Biochemist: The target is a bacterial HTH cro/C1-type domain-containing protein: MNYGKAIKILRSAKNLEQQELAKKIGLDSSYISLIENGKRKPSPKTIEKISESLSIPKHLLLLLASDEKDLKNVPKNESATIGKQLLEILISSQNVGA

The starting antibody Fv, numbered sequentially along each chain, is: VH: QVQLQESGPGLVKPSETLSLTCTVSGGSVSSNFQSWGWIRQPPGKGLEWIGSIHFFNILVYNPSLKSRVTISVDTSKNQFSLKMNSMTAADTAVYYCARSDLLTNDEQDQLLLMGFQYWGQGTLVTVSS VL: QSALTQPPSVSGAPGQRVAISCTGSSAKIGGGLFVHWYQQLPRTAPKLLIYGGNNRPSGVPDRFSGSQSGTSASLVITGLQPEDEADYFCQSLLGTDYIWVFGTGTKVTVL

Predicted starting complex, target first:
């Protein structure tokens, strides 16, 4: 599980700096930096606060943090739906105009 | 350091199935943040995207080719493959495999979809009796 | 029906500036931030030149840049060099279906 990379991607997709995310969830920005650099594993409660603050389903954050073996037992139709939701978030982060 | 190499037959008879394999070295086909694509170019013509495996195994195909194309992955061999049914002379082209990355720009905290940065050298497939 | 249209050819003398347009037919195809550009030298694979509108991969000279205006994008080459004689392709995402489309291609001739 690579929580740090997942959190960085989702924070970046929402155009938030580490300090802004930290303020939203009541934590120090240094703690967010440690998590994103892989030097601290976030608690389940911290993951929940991050997903709520970003307005992103927690299961999407966990999916993005997972590797191939973590996805092995997920039904193919469910994995594809979650993956499509992630693609939509990432595409919207590129400021695709109307 | 990442290298891609296409392999497969250079000659295919009309109505038969093309089968190509891309062997990847210096990286893994099972990475969560990369896309793996097949692109072709008829001689003297432009590039046509055939299809890709996006992160989390999302298969997307060019709608004009979708009915006869299958892309698959063999993680044990670090390969991904293209099958294209019902080949005709119009399918004569150089076939490329390629990798596209999803990046974060640390300086600007920005998420970037790269284009295809890594390409194989290409393999000519001729459809002829 | 949606395609990315490029001029078939453009030309310039060494040192000049040339621009290559990339235009969607009817839609919000790719806005500038999803437009990628490739250079293809004769008998070689395409090389990524510009990604995400105006980002250069390592090793691409700064005389290559991207720009956008509305639903169109442009590749700009300043200080045109003889080695820039090649085919250039744009690429963009088509809508929310995650379909990638290449442009029709532009041959750049250095006079």
């Amino acid at each position: 599980m690579n929580y740090g990379k997942a959190i960085k991607i989702l924070r970046s997709a929402k155009n938030l700096e580490q300090q802004e995310l930290a303020k939203k969830i009541g934590l120090d920005s240094s703690y967010i930096s440690l998590i994103e650099n892989g030097k601290r594993k976030p608690s389940p409660k911290t993951i929940e606060k991050i997903s709520e603050s970003l307005s992103i389903p927690k299961h999407l954050l966990l999916l993005l943090a997972s590797d191939e073996k973590d996805l092995k037992n997920v039904p193919k139709n469910e994995s594809a739906t979650i993956g499509k939701q992630l693609l939509e978030i990432l595409i919207s982060s590129q400021n695709v105009g109307a | 350091q990442v290298q891609l190499q296409e392999s497969g037959p250079g000659l295919v008879k009309p109505s038969e199935t093309l089968s190509l394999t891309c062997t990847v070295s210096g990286g893994s086909v099972s990475s969560n943040f990369q896309s793996w694509g097949w692109i072709r170019q008829p001689p003297g013509k432009g590039l046509e995207w055939i299809g890709s495996i996006h992160f989390f195994n999302i298969l997307v195909y060019n709608p004009s080719l979708k009915s006869r194309v299958t892309i698959s992955v063999d993680t044990s061999k670090n390969q991904f493959s293209l099958k294209m049914n019902s080949m005709t002379a119009a399918d004569t082209a150089v076939y490329y495999c390629a990798r596209s990355d999803l990046l974060t720009n640390d300086e600007q905290d920005q998420l970037l979809l790269m284009g295809f940065q890594y390409w194989g050298q290409g393999t000519l497939v001729t459809v002829s009796s | 029906q949606s395609a990315l249209t490029q001029p078939p050819s453009v030309s310039g003398a060494p040192g000049q500036r040339v621009a290559i347009s990339c235009t969607g037919s009817s839609a919000k195809i790719g806005g500038g931030l999803f437009v990628h550009w490739y250079q293809q030298l004769p008998r070689t694979a395409p090389k990524l030149l510009i990604y995400g509108g105006n980002n250069r991969p390592s090793g691409v000279p700064d005389r290559f840049s991207g720009s956008q205006s509305g639903t169109s994008a442009s590749l700009v080459i300043t200080g045109l060099q003889p080695e820039d004689e090649a085919d250039y392709f744009c690429q963009s995402l088509l809508g929310t279906d995650y379909i990638w489309v290449f442009g029709t291609g532009t041959k750049v001739t250095v006079l």

Structural biologist: All structures and binding outcomes here are a model's predictions, not measurements.

Biochemist: What does light Y98V do?

Structural biologist: Computed binding goes down. The CDR-L3 tyrosine rests against target L87 and I91. Valine may fit that surface less well, but the variant cannot be placed reliably.

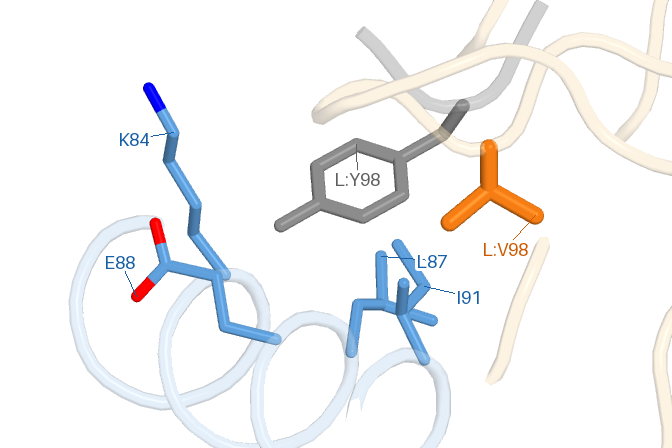
Light Y98V near target L87 and I91, with the old side chain gray, the new one orange and target residues blue. Throughout, dashed lines are the polar contacts of just the one model drawn; the discussion ignores those that don't recur across predictions.

Biochemist: And heavy F33I/F56L?

Structural biologist: It ranks worse. Heavy F33 in CDR-H1 touches target K5, I9 and L64, while heavy F56 in CDR-H2 meets target L63, L64, L71 and L86. Smaller side chains may underfill these patches, though the new pose is uncertain.

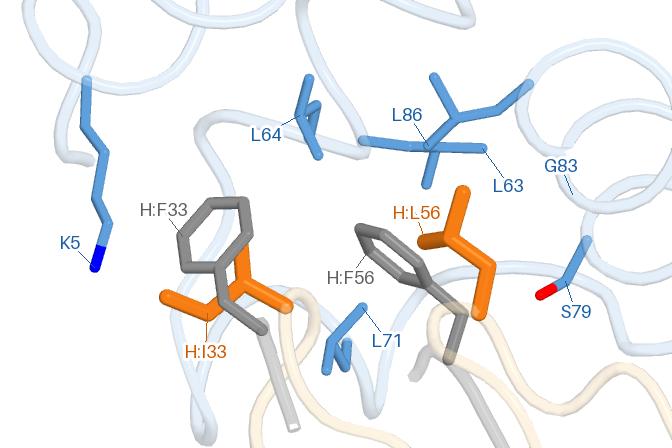
Heavy F33I/F56L with target K5, L63, L64 and L86.

Biochemist: What about heavy F56M/T104S?

Structural biologist: This also ranks worse. It removes the ring from the target's leucine patch and a methyl from CDR-H3 beside target K8 and I9. No dependable pose emerges, and either mutation could be responsible.

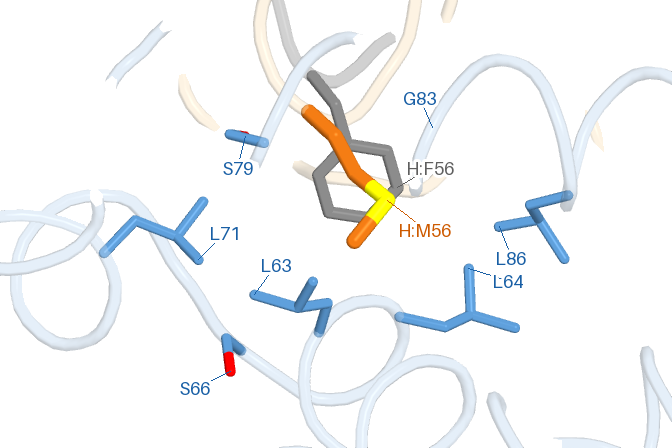
Heavy F56M among target L63, L64, L71 and L86.

Biochemist: How does heavy T104Y fare?

Structural biologist: Computed binding drops. Tyrosine may be too bulky for threonine's place against target K8 and I9, but its contacts are unresolved.

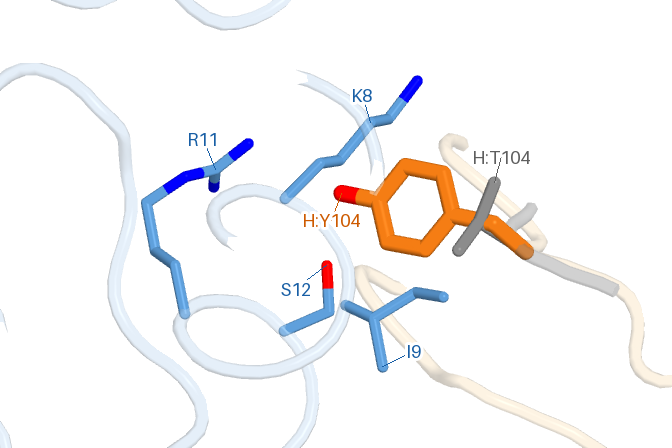
Heavy T104Y laid onto the earlier pose, beside target K8 and I9.

Biochemist: And heavy F33V/F56I?

Structural biologist: The pair ranks worse. Both rings around target L64 again become aliphatic, and the model cannot settle on a complex. I infer that hydrophobicity alone is insufficient at one or both positions.

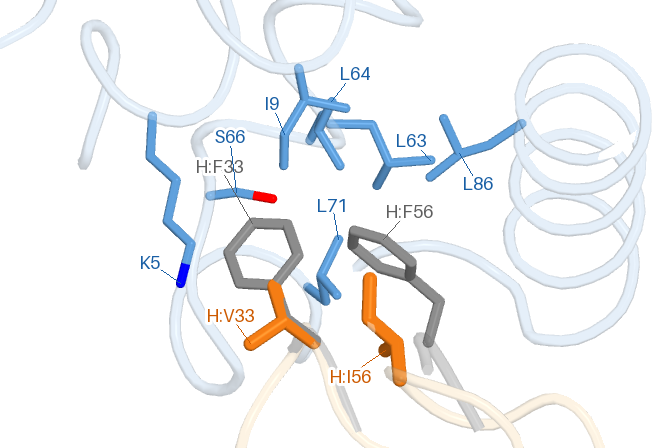
Heavy F33V/F56I laid onto the earlier pose, near target I9, L64 and L86.

Biochemist: What happens with heavy D109R?

Structural biologist: Computed binding falls. The CDR-H3 aspartate forms a salt bridge with target R11. Arginine would plausibly turn attraction into repulsion, though there is no trustworthy pose to confirm it.

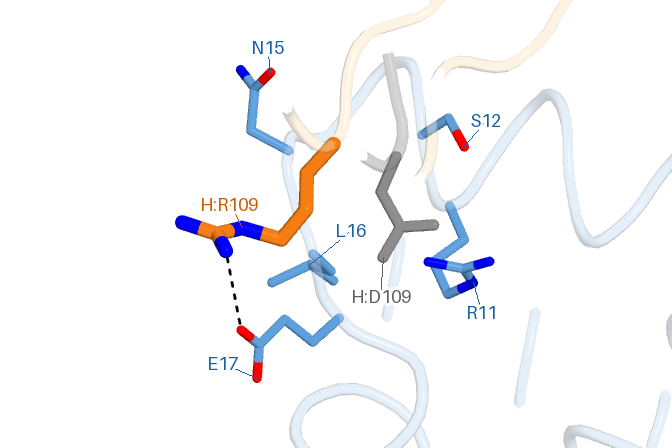
Heavy D109R beside target R11 and S12.

Biochemist: And heavy N32L/light F34L?

Structural biologist: That variant ranks worse, with uncertain placement. Heavy N32 in CDR-H1 hydrogen-bonds to the backbone of target S66, which leucine's side chain cannot do. Light F34 in CDR-L1 lies against target I91, Q94 and V96. Either loss could matter.

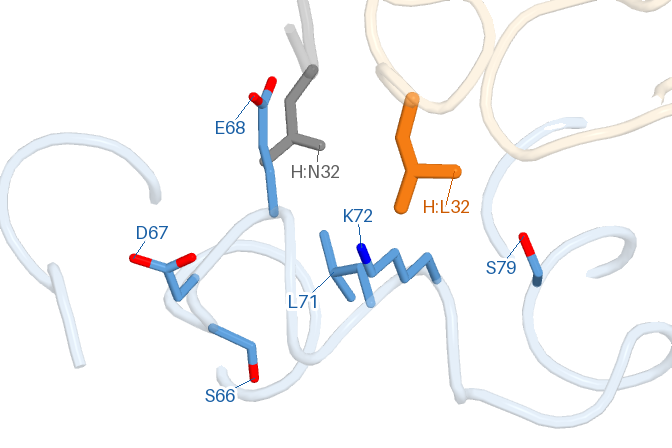
Heavy N32L near target S66 and E68.

Biochemist: What about light F34Q alone?

Structural biologist: Computed binding goes down. Polar glutamine is probably a poor substitute for a ring beside target I91 and V96, although its own position is unclear.

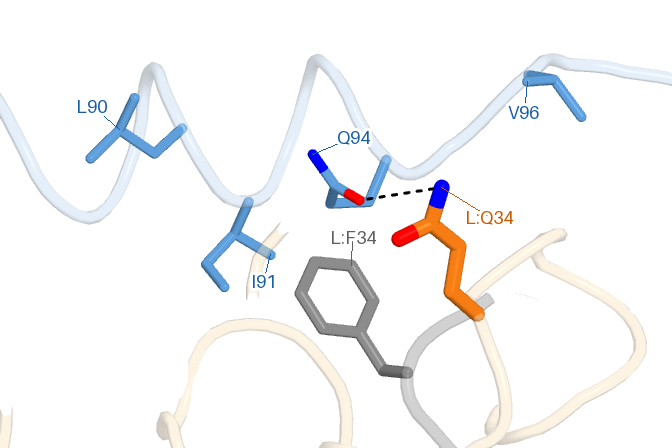
Light F34Q with target I91, Q94 and V96.

Biochemist: How about heavy T104V?

Structural biologist: It ranks better and replaces the starting design as the template. Valine keeps the contacts with target K8 and I9 and adds S12, while heavy N32 gains a hydrogen bond to the backbone of target L63. Exchanging hydroxyl for methyl likely improves packing with little change in size.

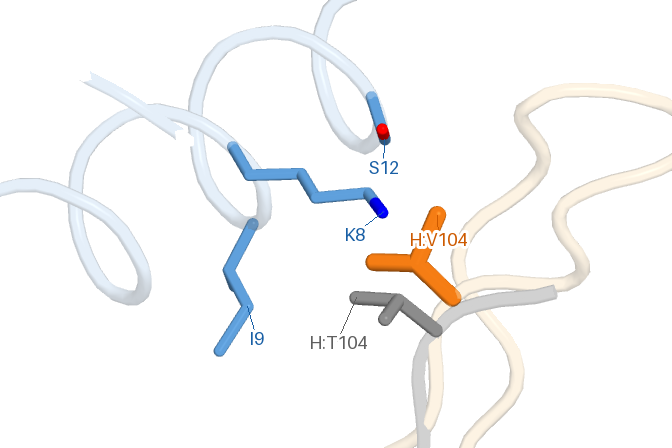
Heavy T104V beside target K8, I9 and S12.

Biochemist: On that template, what does light Y98I do?

Structural biologist: Computed binding falls sharply. Here the tyrosine touches target L87, E88 and I91 and hydrogen-bonds to E88. Isoleucine has a different shape and no hydroxyl, but without a reliable pose the cause stays open.

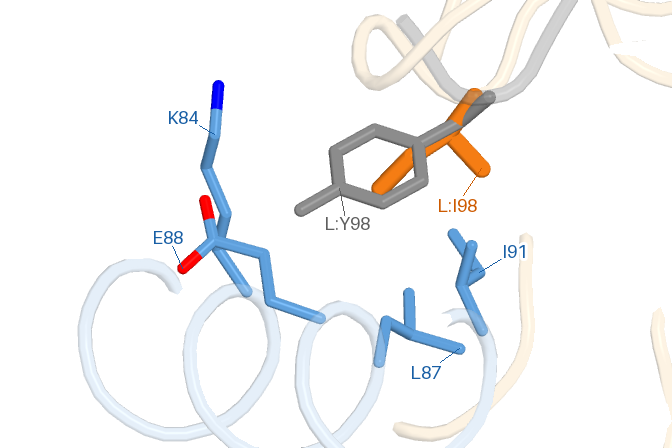
Light Y98I near target L87, E88 and I91.

Biochemist: And light G31R/L33G?

Structural biologist: It ranks worse. In CDR-L1, light G31 has no steady contact, and arginine only grazes target V96. Light L33 leans on target I91 and Q94, whereas glycine merely brushes Q94. A backbone hydrogen bond between light G32 and target V96 also disappears, so the loop seems to lose more than it gains.

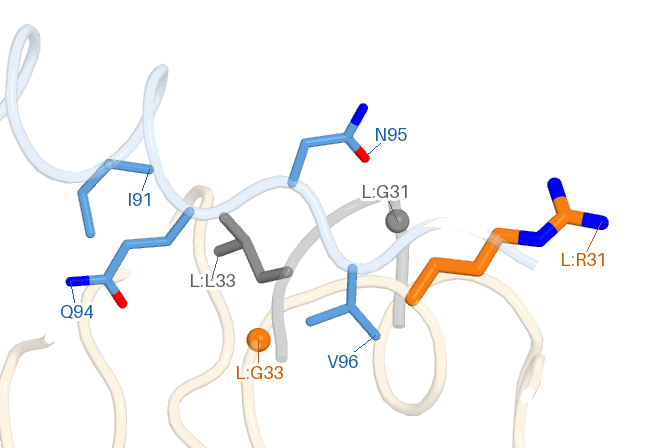
Light G31R/L33G with target I91, Q94 and V96.

Biochemist: What comes of heavy H54Y/L111A?

Structural biologist: Computed binding goes up a great deal, making this the template. Heavy residue 54 in CDR-H2 touches target L87 before and after. In CDR-H3, alanine retains target I9, S12 and A13 but gives up L90 and a backbone hydrogen bond to Q94. Meanwhile, heavy F55 gains target G83 and L86, and heavy F56 gains target I82. CDR-H2 may seat more snugly, but neither mutation can be credited alone.

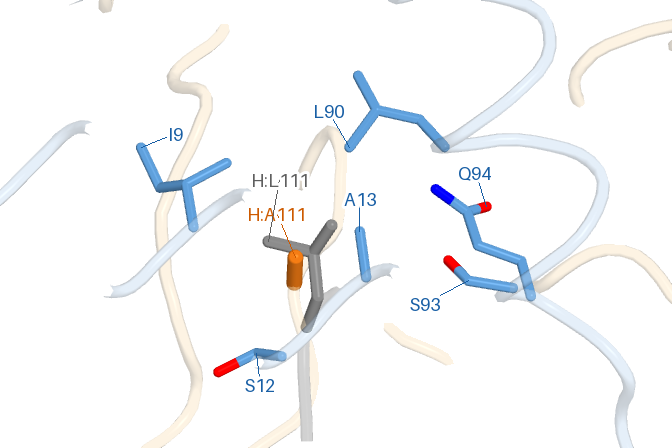
Heavy L111A near target I9, S12, A13 and L90.

Biochemist: And heavy F33Q?

Structural biologist: The variant ranks worse. Glutamine still touches target K5, I9 and L64, and even hydrogen-bonds to K5 and the L64 backbone. However, it loses target N2, and CDR-H2 loses target G83 and L86. The new bonds may not repay the cost of burying a polar group.

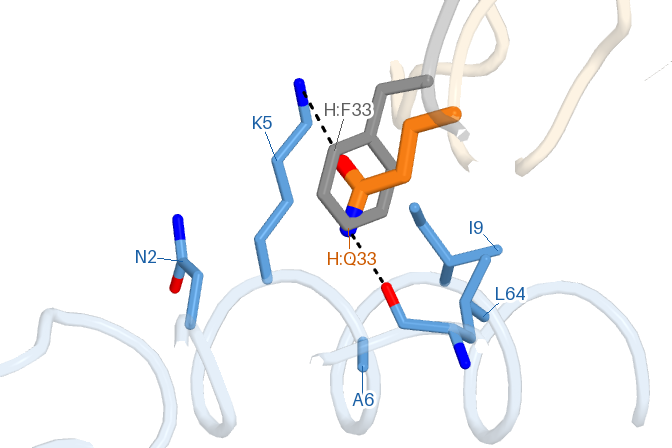
Heavy F33Q among target N2, K5, I9 and L64.

Biochemist: What does light Y98L do?

Structural biologist: Computed binding rises, and this becomes the template. Leucine keeps only target L87, dropping E88 and I91, so local contacts don't explain the gain. Elsewhere, heavy N32 gains target L64 and heavy F56 gains target L60. Perhaps leucine fits because it branches farther from the backbone than valine or isoleucine, but those variants have different templates.

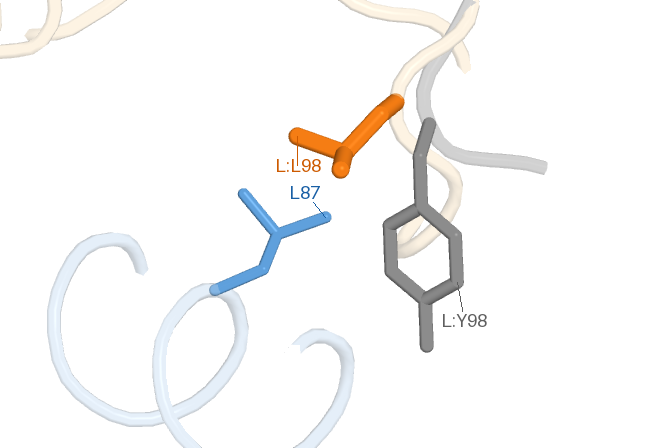
Light Y98L beside target L87, with the old binder laid onto the new pose.

Biochemist: What about heavy F56L by itself?

Structural biologist: It ranks worse. Phenylalanine spans target L60, L63, L64, I82, G83 and L86, while leucine reaches just L63 and I82. This suggests that the ring's breadth matters here.

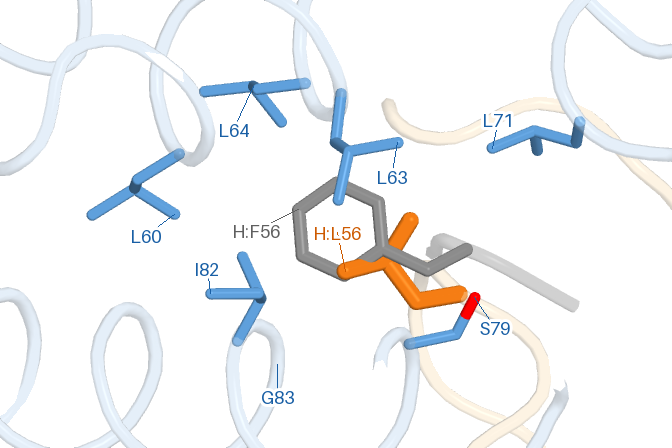
Heavy F56L with target L60, L63, L64 and I82.

Biochemist: And light L98K?

Structural biologist: Computed binding goes down. Lysine keeps target L87 and adds I91 and a salt bridge to E88. However, heavy F56 loses target L60, and heavy framework T75 loses target E68. The charge pair may not offset those losses and the cost of shedding water.

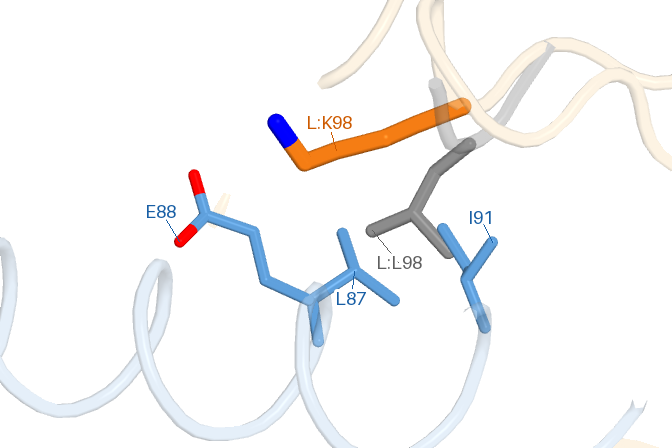
Light L98K near target L87, E88 and I91, with the old binder laid onto the new pose.

Biochemist: How does light F34D/L98R fare?

Structural biologist: It ranks worse. Arginine keeps target L87, adds I91 and pairs with E88. Aspartate retains only target Q94, losing the ring's contacts with L87, L90 and I91, and heavy-chain contacts with target L60 and L64 are also lost. Reduced hydrophobic packing is a plausible cause, though the mutations' effects cannot be separated.

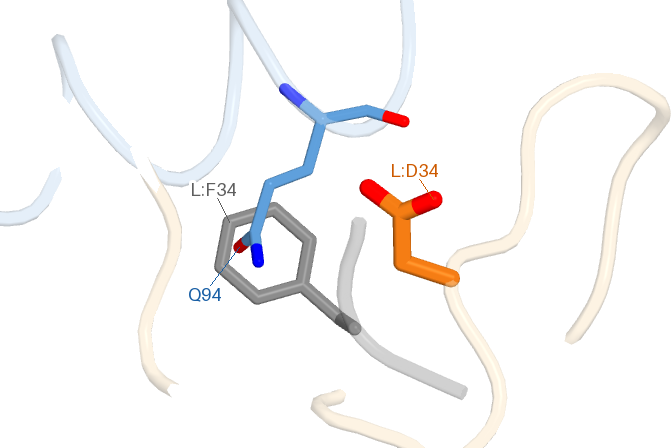
Light F34D beside target Q94, with the old binder laid onto the new pose.

Biochemist: Which design ranks best overall?

Structural biologist: The one carrying heavy H54Y/T104V/L111A and light Y98L. It ranks far better than the start and has a confidently predicted interface: VH: QVQLQESGPGLVKPSETLSLTCTVSGGSVSSNFQSWGWIRQPPGKGLEWIGSIYFFNILVYNPSLKSRVTISVDTSKNQFSLKMNSMTAADTAVYYCARSDLLVNDEQDQALLMGFQYWGQGTLVTVSS VL: QSALTQPPSVSGAPGQRVAISCTGSSAKIGGGLFVHWYQQLPRTAPKLLIYGGNNRPSGVPDRFSGSQSGTSASLVITGLQPEDEADYFCQSLLGTDLIWVFGTGTKVTVL

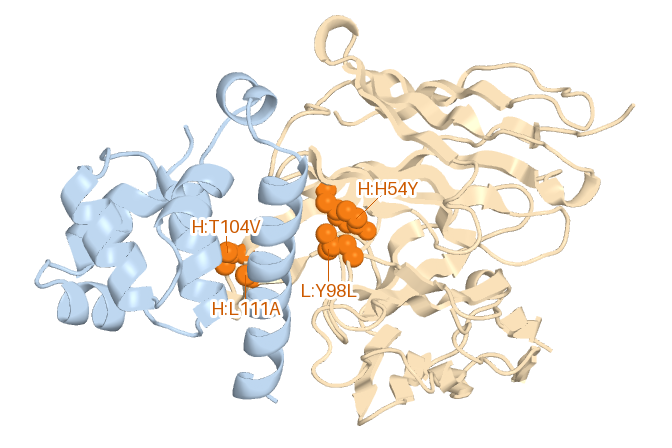
The final complex, with the target pale blue, the binder pale orange and side chains that differ from the start as orange spheres.

Biochemist: So what does this target want from a binder?

Structural biologist: The predictions favor aromatic rings against its hydrophobic helical surfaces: heavy F33 at target I9 and L64, heavy F55 and F56 around target G83 and L86, and light F34 at target L87, L90 and I91. They prefer compact nonpolar side chains elsewhere, with heavy V104 by target I9 and light L98 by target L87. Heavy Y54 and A111 are supported only as a pair.

Around that core, the favored design keeps heavy D106 and D109 opposite target K8 and R11, and heavy N32 hydrogen-bonded to the target backbone. The predictions argue against shrinking the tested phenylalanines or making them polar, placing a bulky ring at heavy 104, reversing the charge at heavy 109, or putting beta-branched or positive residues at light 98. An added hydrogen bond or salt bridge need not raise computed binding when packing is lost elsewhere.